Biochemist: The target is phosphoglycerate mutase from Shewanella: MSNASASTSHKTSTIFLVRHGEKQTGEDPQLTEQGKNRALALANTLSAIKLDAVYSTQYQRTEQTALPTANSQYLKISYYNPRELAEFASQLQLNSGAKVLVVGHSNTTPKLVNLLGGEPGTEINEKSEFDRLYIVTIFAPSSSEKPAAQVSTTLLKY

The starting nanobody is: QVQLQESGGGLVQAGGSLRLSCTTSGFTSSINVLSWFRQAPGEEREFVGAIELVFDITDYADSVKGRFTISRDNAKNTFYLQMNSLKTEDTAVYYCAALVRLRMGSERSKTYWGQGTQVTVSS

Computed backbone of the complex, before any changes:
């Protein structure tokens, strides 16, 4: 009697989302020393995970937050348009099975969590909160008779 | 033809308040950041504060935090600097500026400047 367990193939996408680190003032400010240390801490926090891509908006503070992670994973930073978050969310949802980092801003990061079907929680405190790490997991079956995707959200601090 | 027009400058006593306006026109690309800078005679131009239009987030120099507030009226293409608790060291020409993202690469943005409006704070 052959009693093989039914094997289902699921592609799990994992999206790590952070706000940029602590920044100087200016029209396109760079990170402070504290912000640079936070970017290094982010790279260390994600070091046990093989990332497929690192995304940033085209601002100095987000690029500098993303850069240690991108460098340590041998990836180039890929840019997204923060004016087109719904399009970017769709792109991320279609990249089934990927593990990615997305660096954004105090407004766009929770908004993108919501667009992915996750739970953004409270607003980010613009003055004081640079330490949220959102983990959005999307469970999308690979079969042609797929059920609706399921999304879970975990919020950590780093 | 891109234009930024400041208004609302003048003479005010220390401890007083003043509201500056900046009206923008002629931009064909979306503005990413609207900023206020100031320059006292013989000094370098100094950042005062900004509003990031994509994100609707404001940021301020430490010297003005808690006293100055940026706001905007999108229907009028105007943004404002409300200046409260003014000090004599706030005396300067105030400039509005608009940062526009141009292309990917090392020259990714351009900043357009207004002509300036004088603020004089007397003791």
């Amino acid at each position: 009697m052959s009693n093989a367990s039914a094997s289902t193939s699921h592609k799990t996408s994992t999206i790590f989302l952070v706000r940029h680190g602590e920044k100087q003032t200016g029209e396109d400010p760079q990170l402070t020393e504290q912000g640079k240390n936070r970017a290094l801490a982010l790279a260390n926090t994600l070091s046990a995970i093989k990332l497929d891509a690192v995304y940033s908006t085209q601002y100095q503070r987000t690029e500098q937050t993303a850069l240690p992670t991108a460098n340590s994973q041998y990836l180039k930073i890929s840019y997204y348009n923060p004016r087109e978050l719904a399009e970017f969310a769709s792109q991320l949802q279609l990249n089934s099975g990927a593990k990615v980092l997305v660096v954004g801003h105090s407004n766009t990061t929770p908004k993108l969590v919501n667009l992915l079907g996750g739970e953004p929680g409270t607003e980010i405190n613009e003055k004081s909160e640079f330490d949220r790490l959102y983990i959005v997991t999307i469970f999308a079956p690979s079969s042609s008779e797929k059920p609706a995707a399921q999304v879970s959200t975990t919020l950590l601090k780093y | 033809q891109v234009q930024l027009q400041e208004s609302g400058g003048g003479l005010v006593q220390a401890g007083g308040s003043l509201r500056l306006s900046c009206t923008t026109s002629g931009f064909t690309s979306s503005i990413n950041v609207l900023s206020w800078f100031r320059q006292a005679p013989g000094e370098e131009r100094e950042f005062v504060g900004a509003i990031e239009l994509v994100f609707d987030i404001t940021d301020y120099a430490d010297s003005v935090k808690g006293r100055f507030t940026i706001s905007r009226d999108n229907a009028k293409n105007t943004f404002y600097l409300q200046m409260n608790s003014l000090k004599t060291e706030d005396t300067a020409v105030y400039y509005c500026a608009a940062l526009v993202r141009l292309r990917m690469g090392s020259e990714r943005s351009k900043t357009y400047w207004g002509q300036g409006t004088q603020v004089t704070v007397s003791s």

Structural biologist: Every structure and change in binding here is predicted rather than measured.

Biochemist: Numbering each chain sequentially, what does Asn32→Asp/Ile57→Ser do in the nanobody?

Structural biologist: Predicted binding is far stronger, and this variant becomes the parent. The starting nanobody has no reliable placement, but now Asp32 in CDR1 forms a salt bridge with target Arg83, while Ser57 in CDR2 grazes target Glu126. The charge pair is a plausible cause, though neither mutation is tested alone.

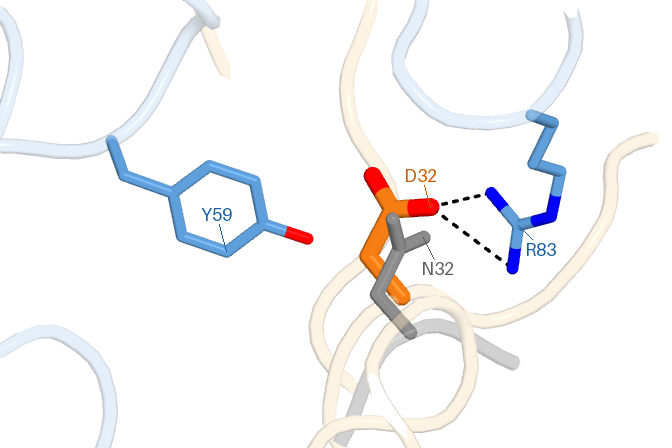
Asn32→Asp near target Tyr59 and Arg83, with the old side chain gray, the new one orange and target residues blue. Here and below, any dashes link polar atoms that lie close in one sampled model; the text follows the consensus of the predictions, so the two can differ.

Biochemist: What about Val54→Ala?

Structural biologist: It ranks about the same, so the parent stays. In CDR2, valine rests against target Pro82 and Arg83, whereas alanine reaches only Arg83. That proline contact seems dispensable.

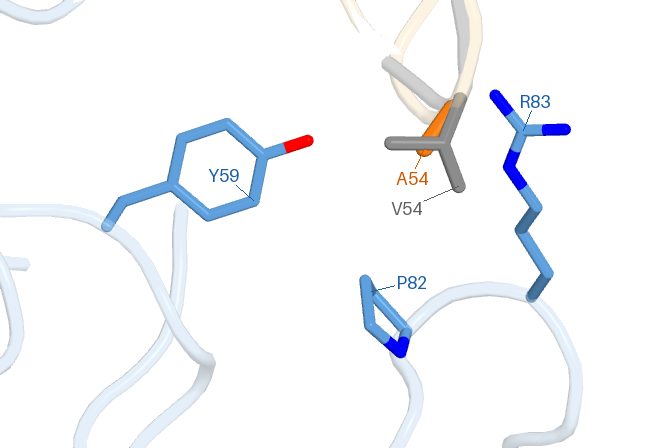
Val54→Ala beside target Tyr59, Pro82 and Arg83.

Biochemist: And Asp32→Thr/Arg101→Tyr?

Structural biologist: That comes out far behind in the prediction. Thr32 touches target Tyr59 but lacks the salt bridge to Arg83. In CDR3, Tyr101 offers target Asp28 a hydrogen bond where arginine makes a salt bridge. Binder Glu52 also loses its pairing with target Arg61, so lost charge complementarity is a likely explanation.

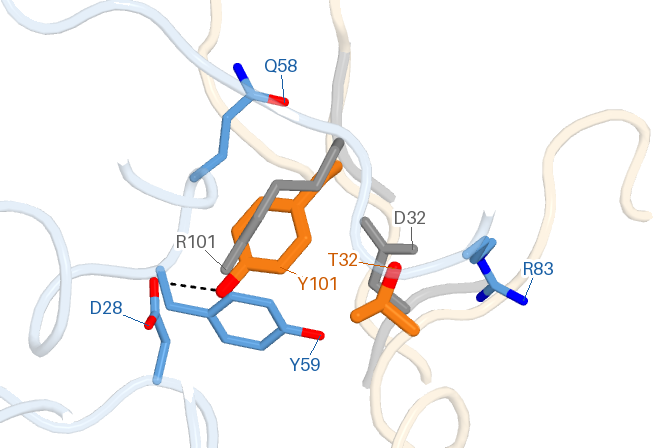
Asp32→Thr/Arg101→Tyr with target Asp28, Gln58, Tyr59 and Arg83.

Biochemist: How does Asp32→Lys/Phe55→Tyr fare?

Structural biologist: It ranks far worse, and cannot be placed with confidence. Lys32 would bring a positive charge toward target Arg83. The parent's Phe55, in CDR2, nestles among target Tyr59, Pro82, His105, Asn107 and Thr108, where an added hydroxyl may not fit. Either mutation could be responsible.

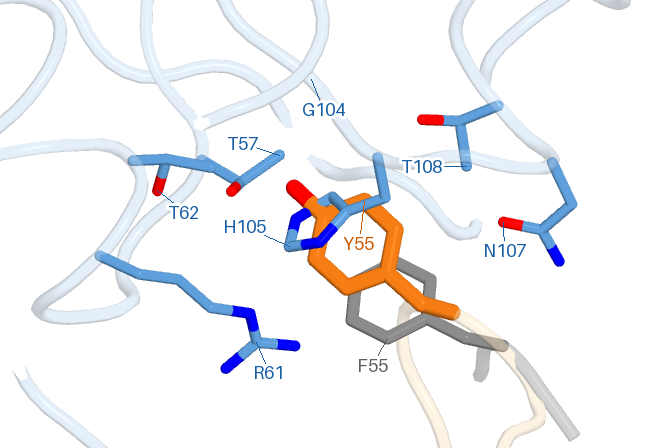
Phe55→Tyr laid onto the parent's pose, near target Arg61, His105, Asn107 and Thr108.

Biochemist: What happens with Val54→Glu/Ala97→Met?

Structural biologist: The pair is predicted to weaken binding. Glu54 trades contact with target Pro82 for a hydrogen bond to Tyr59 and a salt bridge to Arg83. Met97 in CDR3 presses on target Glu27, which alanine only brushes. However, binder Leu99 and Thr111 lose interactions with Glu27, and binder Arg103 approaches the like-charged Arg83, perhaps outweighing the gains.

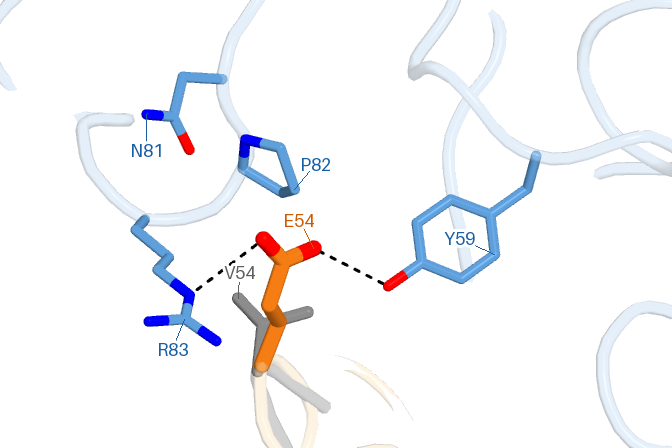
Val54→Glu with target Tyr59, Asn81, Pro82 and Arg83.

Biochemist: And Gly105→Leu/Ser109→Met?

Structural biologist: This comes out ahead in the prediction and becomes the parent. Neither original CDR3 residue touches the target consistently. Leu105 now lies against target Tyr79 and makes a backbone hydrogen bond to Gln58, while Met109 meets target Asp28. The added packing may be what helps, despite a lost salt bridge between binder Arg108 and target Glu63.

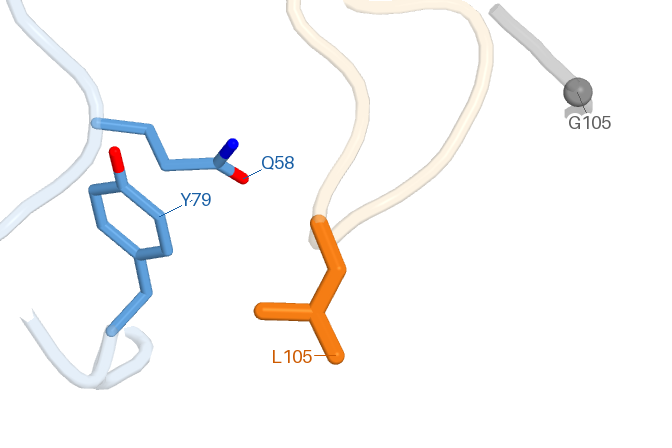
Gly105→Leu near target Gln58 and Tyr79, with the old binder laid onto the new pose.

Biochemist: What does Leu102→Pro do?

Structural biologist: It ranks far better and is carried forward. Leucine has no lasting target contact and proline only skims target Gln58, so direct contacts hardly explain it. Proline restricts the backbone and may favor a useful CDR3 shape. Elsewhere, binder Ser30 gains packing against target Arg83, and binder Asp32 against target Tyr59.

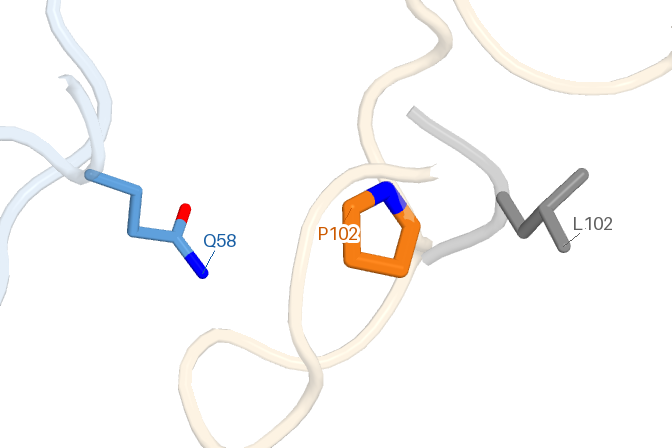
Leu102→Pro beside target Gln58.

Biochemist: How about Ala50→His?

Structural biologist: Predicted binding is essentially unchanged, and the parent keeps alanine. Histidine gives this otherwise unengaged CDR2 position hydrogen bonds to the backbone of target Gly26 and Glu27. But binder Val33 and Leu99 lose contact with Glu27, and binder Asp59 with target Thr25, so the effects may cancel.

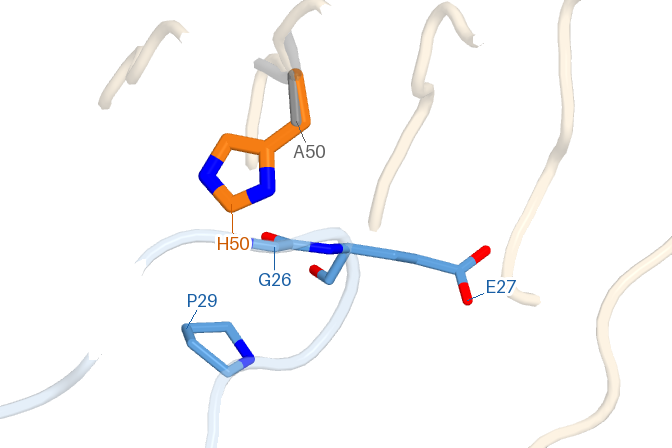
Ala50→His with target Gly26, Glu27 and Pro29.

Biochemist: And Val33→Thr/Met109→Leu?

Structural biologist: That variant is less likely to bind, by the model. Val33 in CDR1 sits against target Glu27, which the more polar threonine scarcely reaches. Met109 lies on target Gln58 and Tyr59 in this parent, and leucine does likewise. The visible loss is at position 33, though the leucine could also contribute.

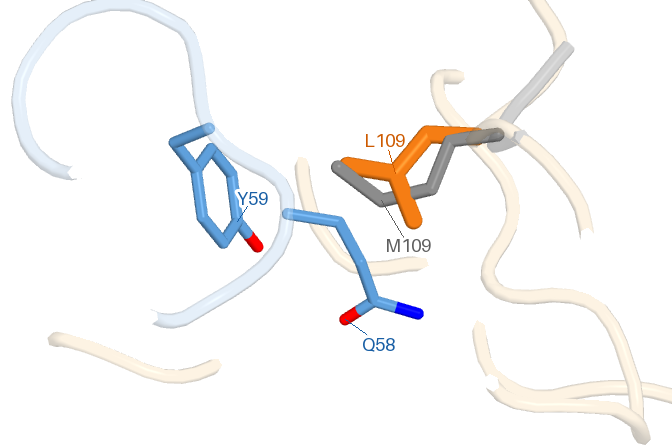
Met109→Leu beside target Gln58 and Tyr59.

Biochemist: What comes of Phe55→Thr/Pro102→Ala?

Structural biologist: Predicted binding is weaker. Of the target residues surrounding the phenyl ring, the small threonine retains only Asn107. Ala102 gives up the faint touch on target Gln58 and may loosen the loop. A new hydrogen bond from binder Ser57 to target Glu126 apparently does not compensate.

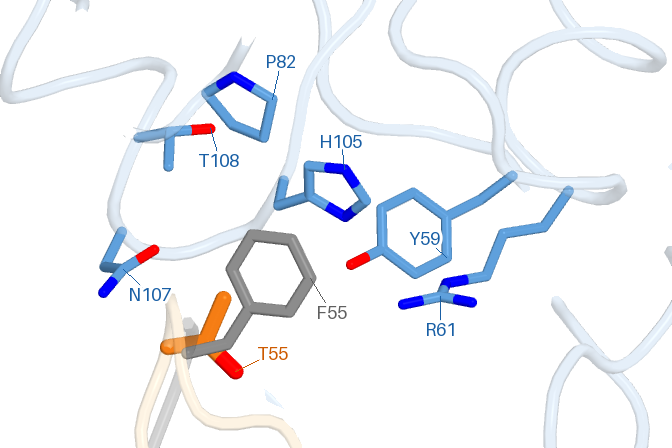
Phe55→Thr among target Tyr59, Pro82, His105, Asn107 and Thr108.

Biochemist: What about Leu99→His/Thr111→Leu?

Structural biologist: It ranks worse. In CDR3, Leu99 spans target Glu27 and Asp28, while histidine touches only Glu27. Thr111 packs against that glutamate and hydrogen-bonds to it, but leucine does neither. Binder Asp32 also parts from target Tyr59, so the cost may be spread across the interface.

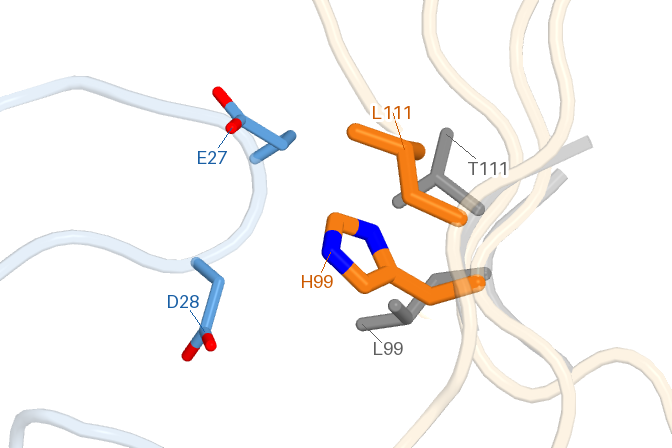
Leu99→His/Thr111→Leu with target Glu27 and Asp28.

Biochemist: And Phe55→Asn/Arg101→Leu?

Structural biologist: Predicted binding is far weaker. Asn55 keeps only target Asn107. In this parent, Arg101 hydrogen-bonds to target Gln58 and Asn81; leucine touches both, but its side chain cannot form those bonds. Binder Asp32 and Val33 lose contacts too. Removing aromatic packing and polar anchoring together probably accounts for the drop.

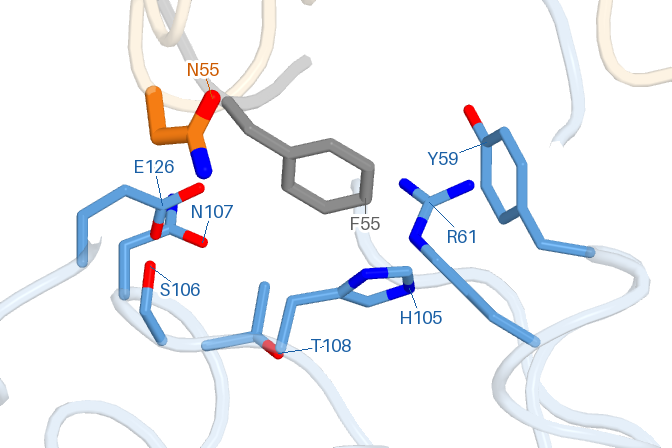
Phe55→Asn near target Tyr59, His105, Asn107 and Thr108.

Biochemist: How does Phe55→Ile/Met109→Tyr compare?

Structural biologist: It falls far behind in the prediction. Ile55 still touches target Tyr59 and His105 and makes a backbone hydrogen bond to Asn107, but misses Pro82 and Thr108. Tyr109 keeps methionine's partners, while binder Asp32 loses target Tyr59. A branched side chain may replace a flat ring poorly, although tyrosine's bulk could matter too.

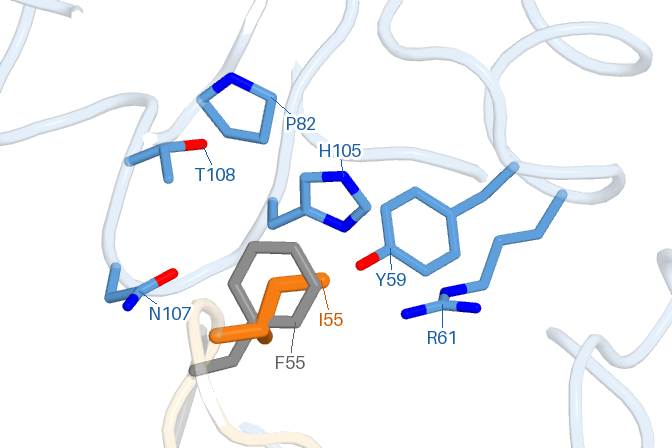
Phe55→Ile among target Tyr59, Pro82, His105, Asn107 and Thr108.

Biochemist: What does Arg101→Lys do?

Structural biologist: It is predicted to weaken binding greatly. Lysine keeps the hydrogen bond to target Gln58, but loses the one to Asn81 and the packing against Asn81 and Pro82. Binder Leu105 also slips off target Tyr80 and Asn81. Since the charge is unchanged, arginine's broad, flat guanidinium group, with its several hydrogen-bond donors, seems to be what counts.

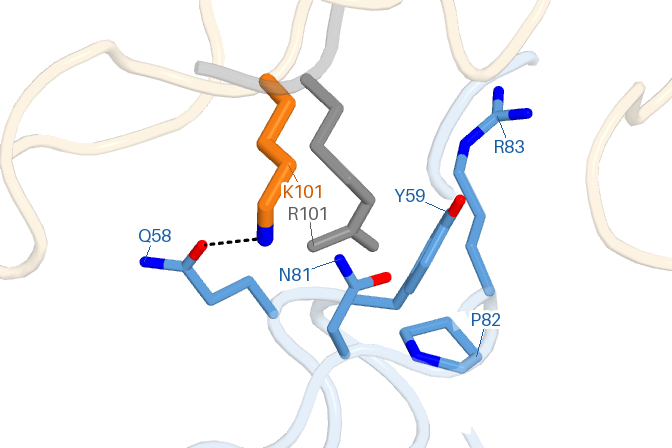
Arg101→Lys with target Gln58, Asn81, Pro82 and Arg83.

Biochemist: And Thr111→Val?

Structural biologist: It ranks worse. Valine has nearly the same shape and still rests on target Glu27, but has no hydroxyl to donate a hydrogen bond. That suggests the bond itself matters.

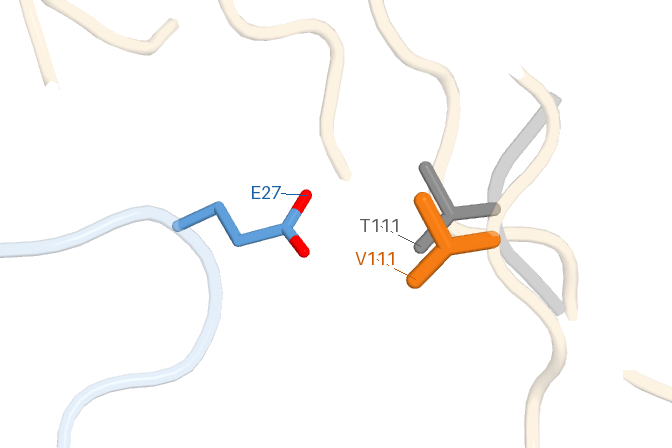
Thr111→Val beside target Glu27.

Biochemist: Which design ranks best overall?

Structural biologist: The one carrying Asn32→Asp/Ile57→Ser/Leu102→Pro/Gly105→Leu/Ser109→Met, with far stronger predicted binding than the start: QVQLQESGGGLVQAGGSLRLSCTTSGFTSSIDVLSWFRQAPGEEREFVGAIELVFDSTDYADSVKGRFTISRDNAKNTFYLQMNSLKTEDTAVYYCAALVRPRMLSERMKTYWGQGTQVTVSS

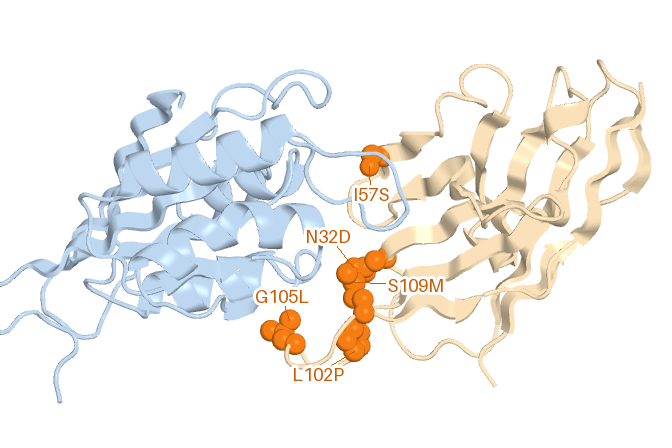
The final complex, with the target pale blue, the binder pale orange and side chains that differ from the start as orange spheres.

Biochemist: So what does this target want from a binder?

Structural biologist: The predictions favor acidic residues facing its basic ones: binder Asp32 with target Arg83, alongside binder Glu52 and Asp59 with target Arg61 and Lys23. They favor a phenyl ring at binder position 55, among target Tyr59, Pro82 and His105, and arginine at 101 to bond with target Gln58 and Asn81. Around target Glu27, they prefer nonpolar packing from binder Val33 and Leu99 plus the hydroxyl of Thr111. CDR3 also does best with Pro102 and the Leu105 and Met109 pair.

Alanine at binder position 54 or histidine at 50 makes little difference. What the predictions discourage is replacing Arg101, even with lysine, or removing the hydroxyl at 111. Every variant that gives up Asp32 or Phe55 also ranks worse, though each carries a second mutation.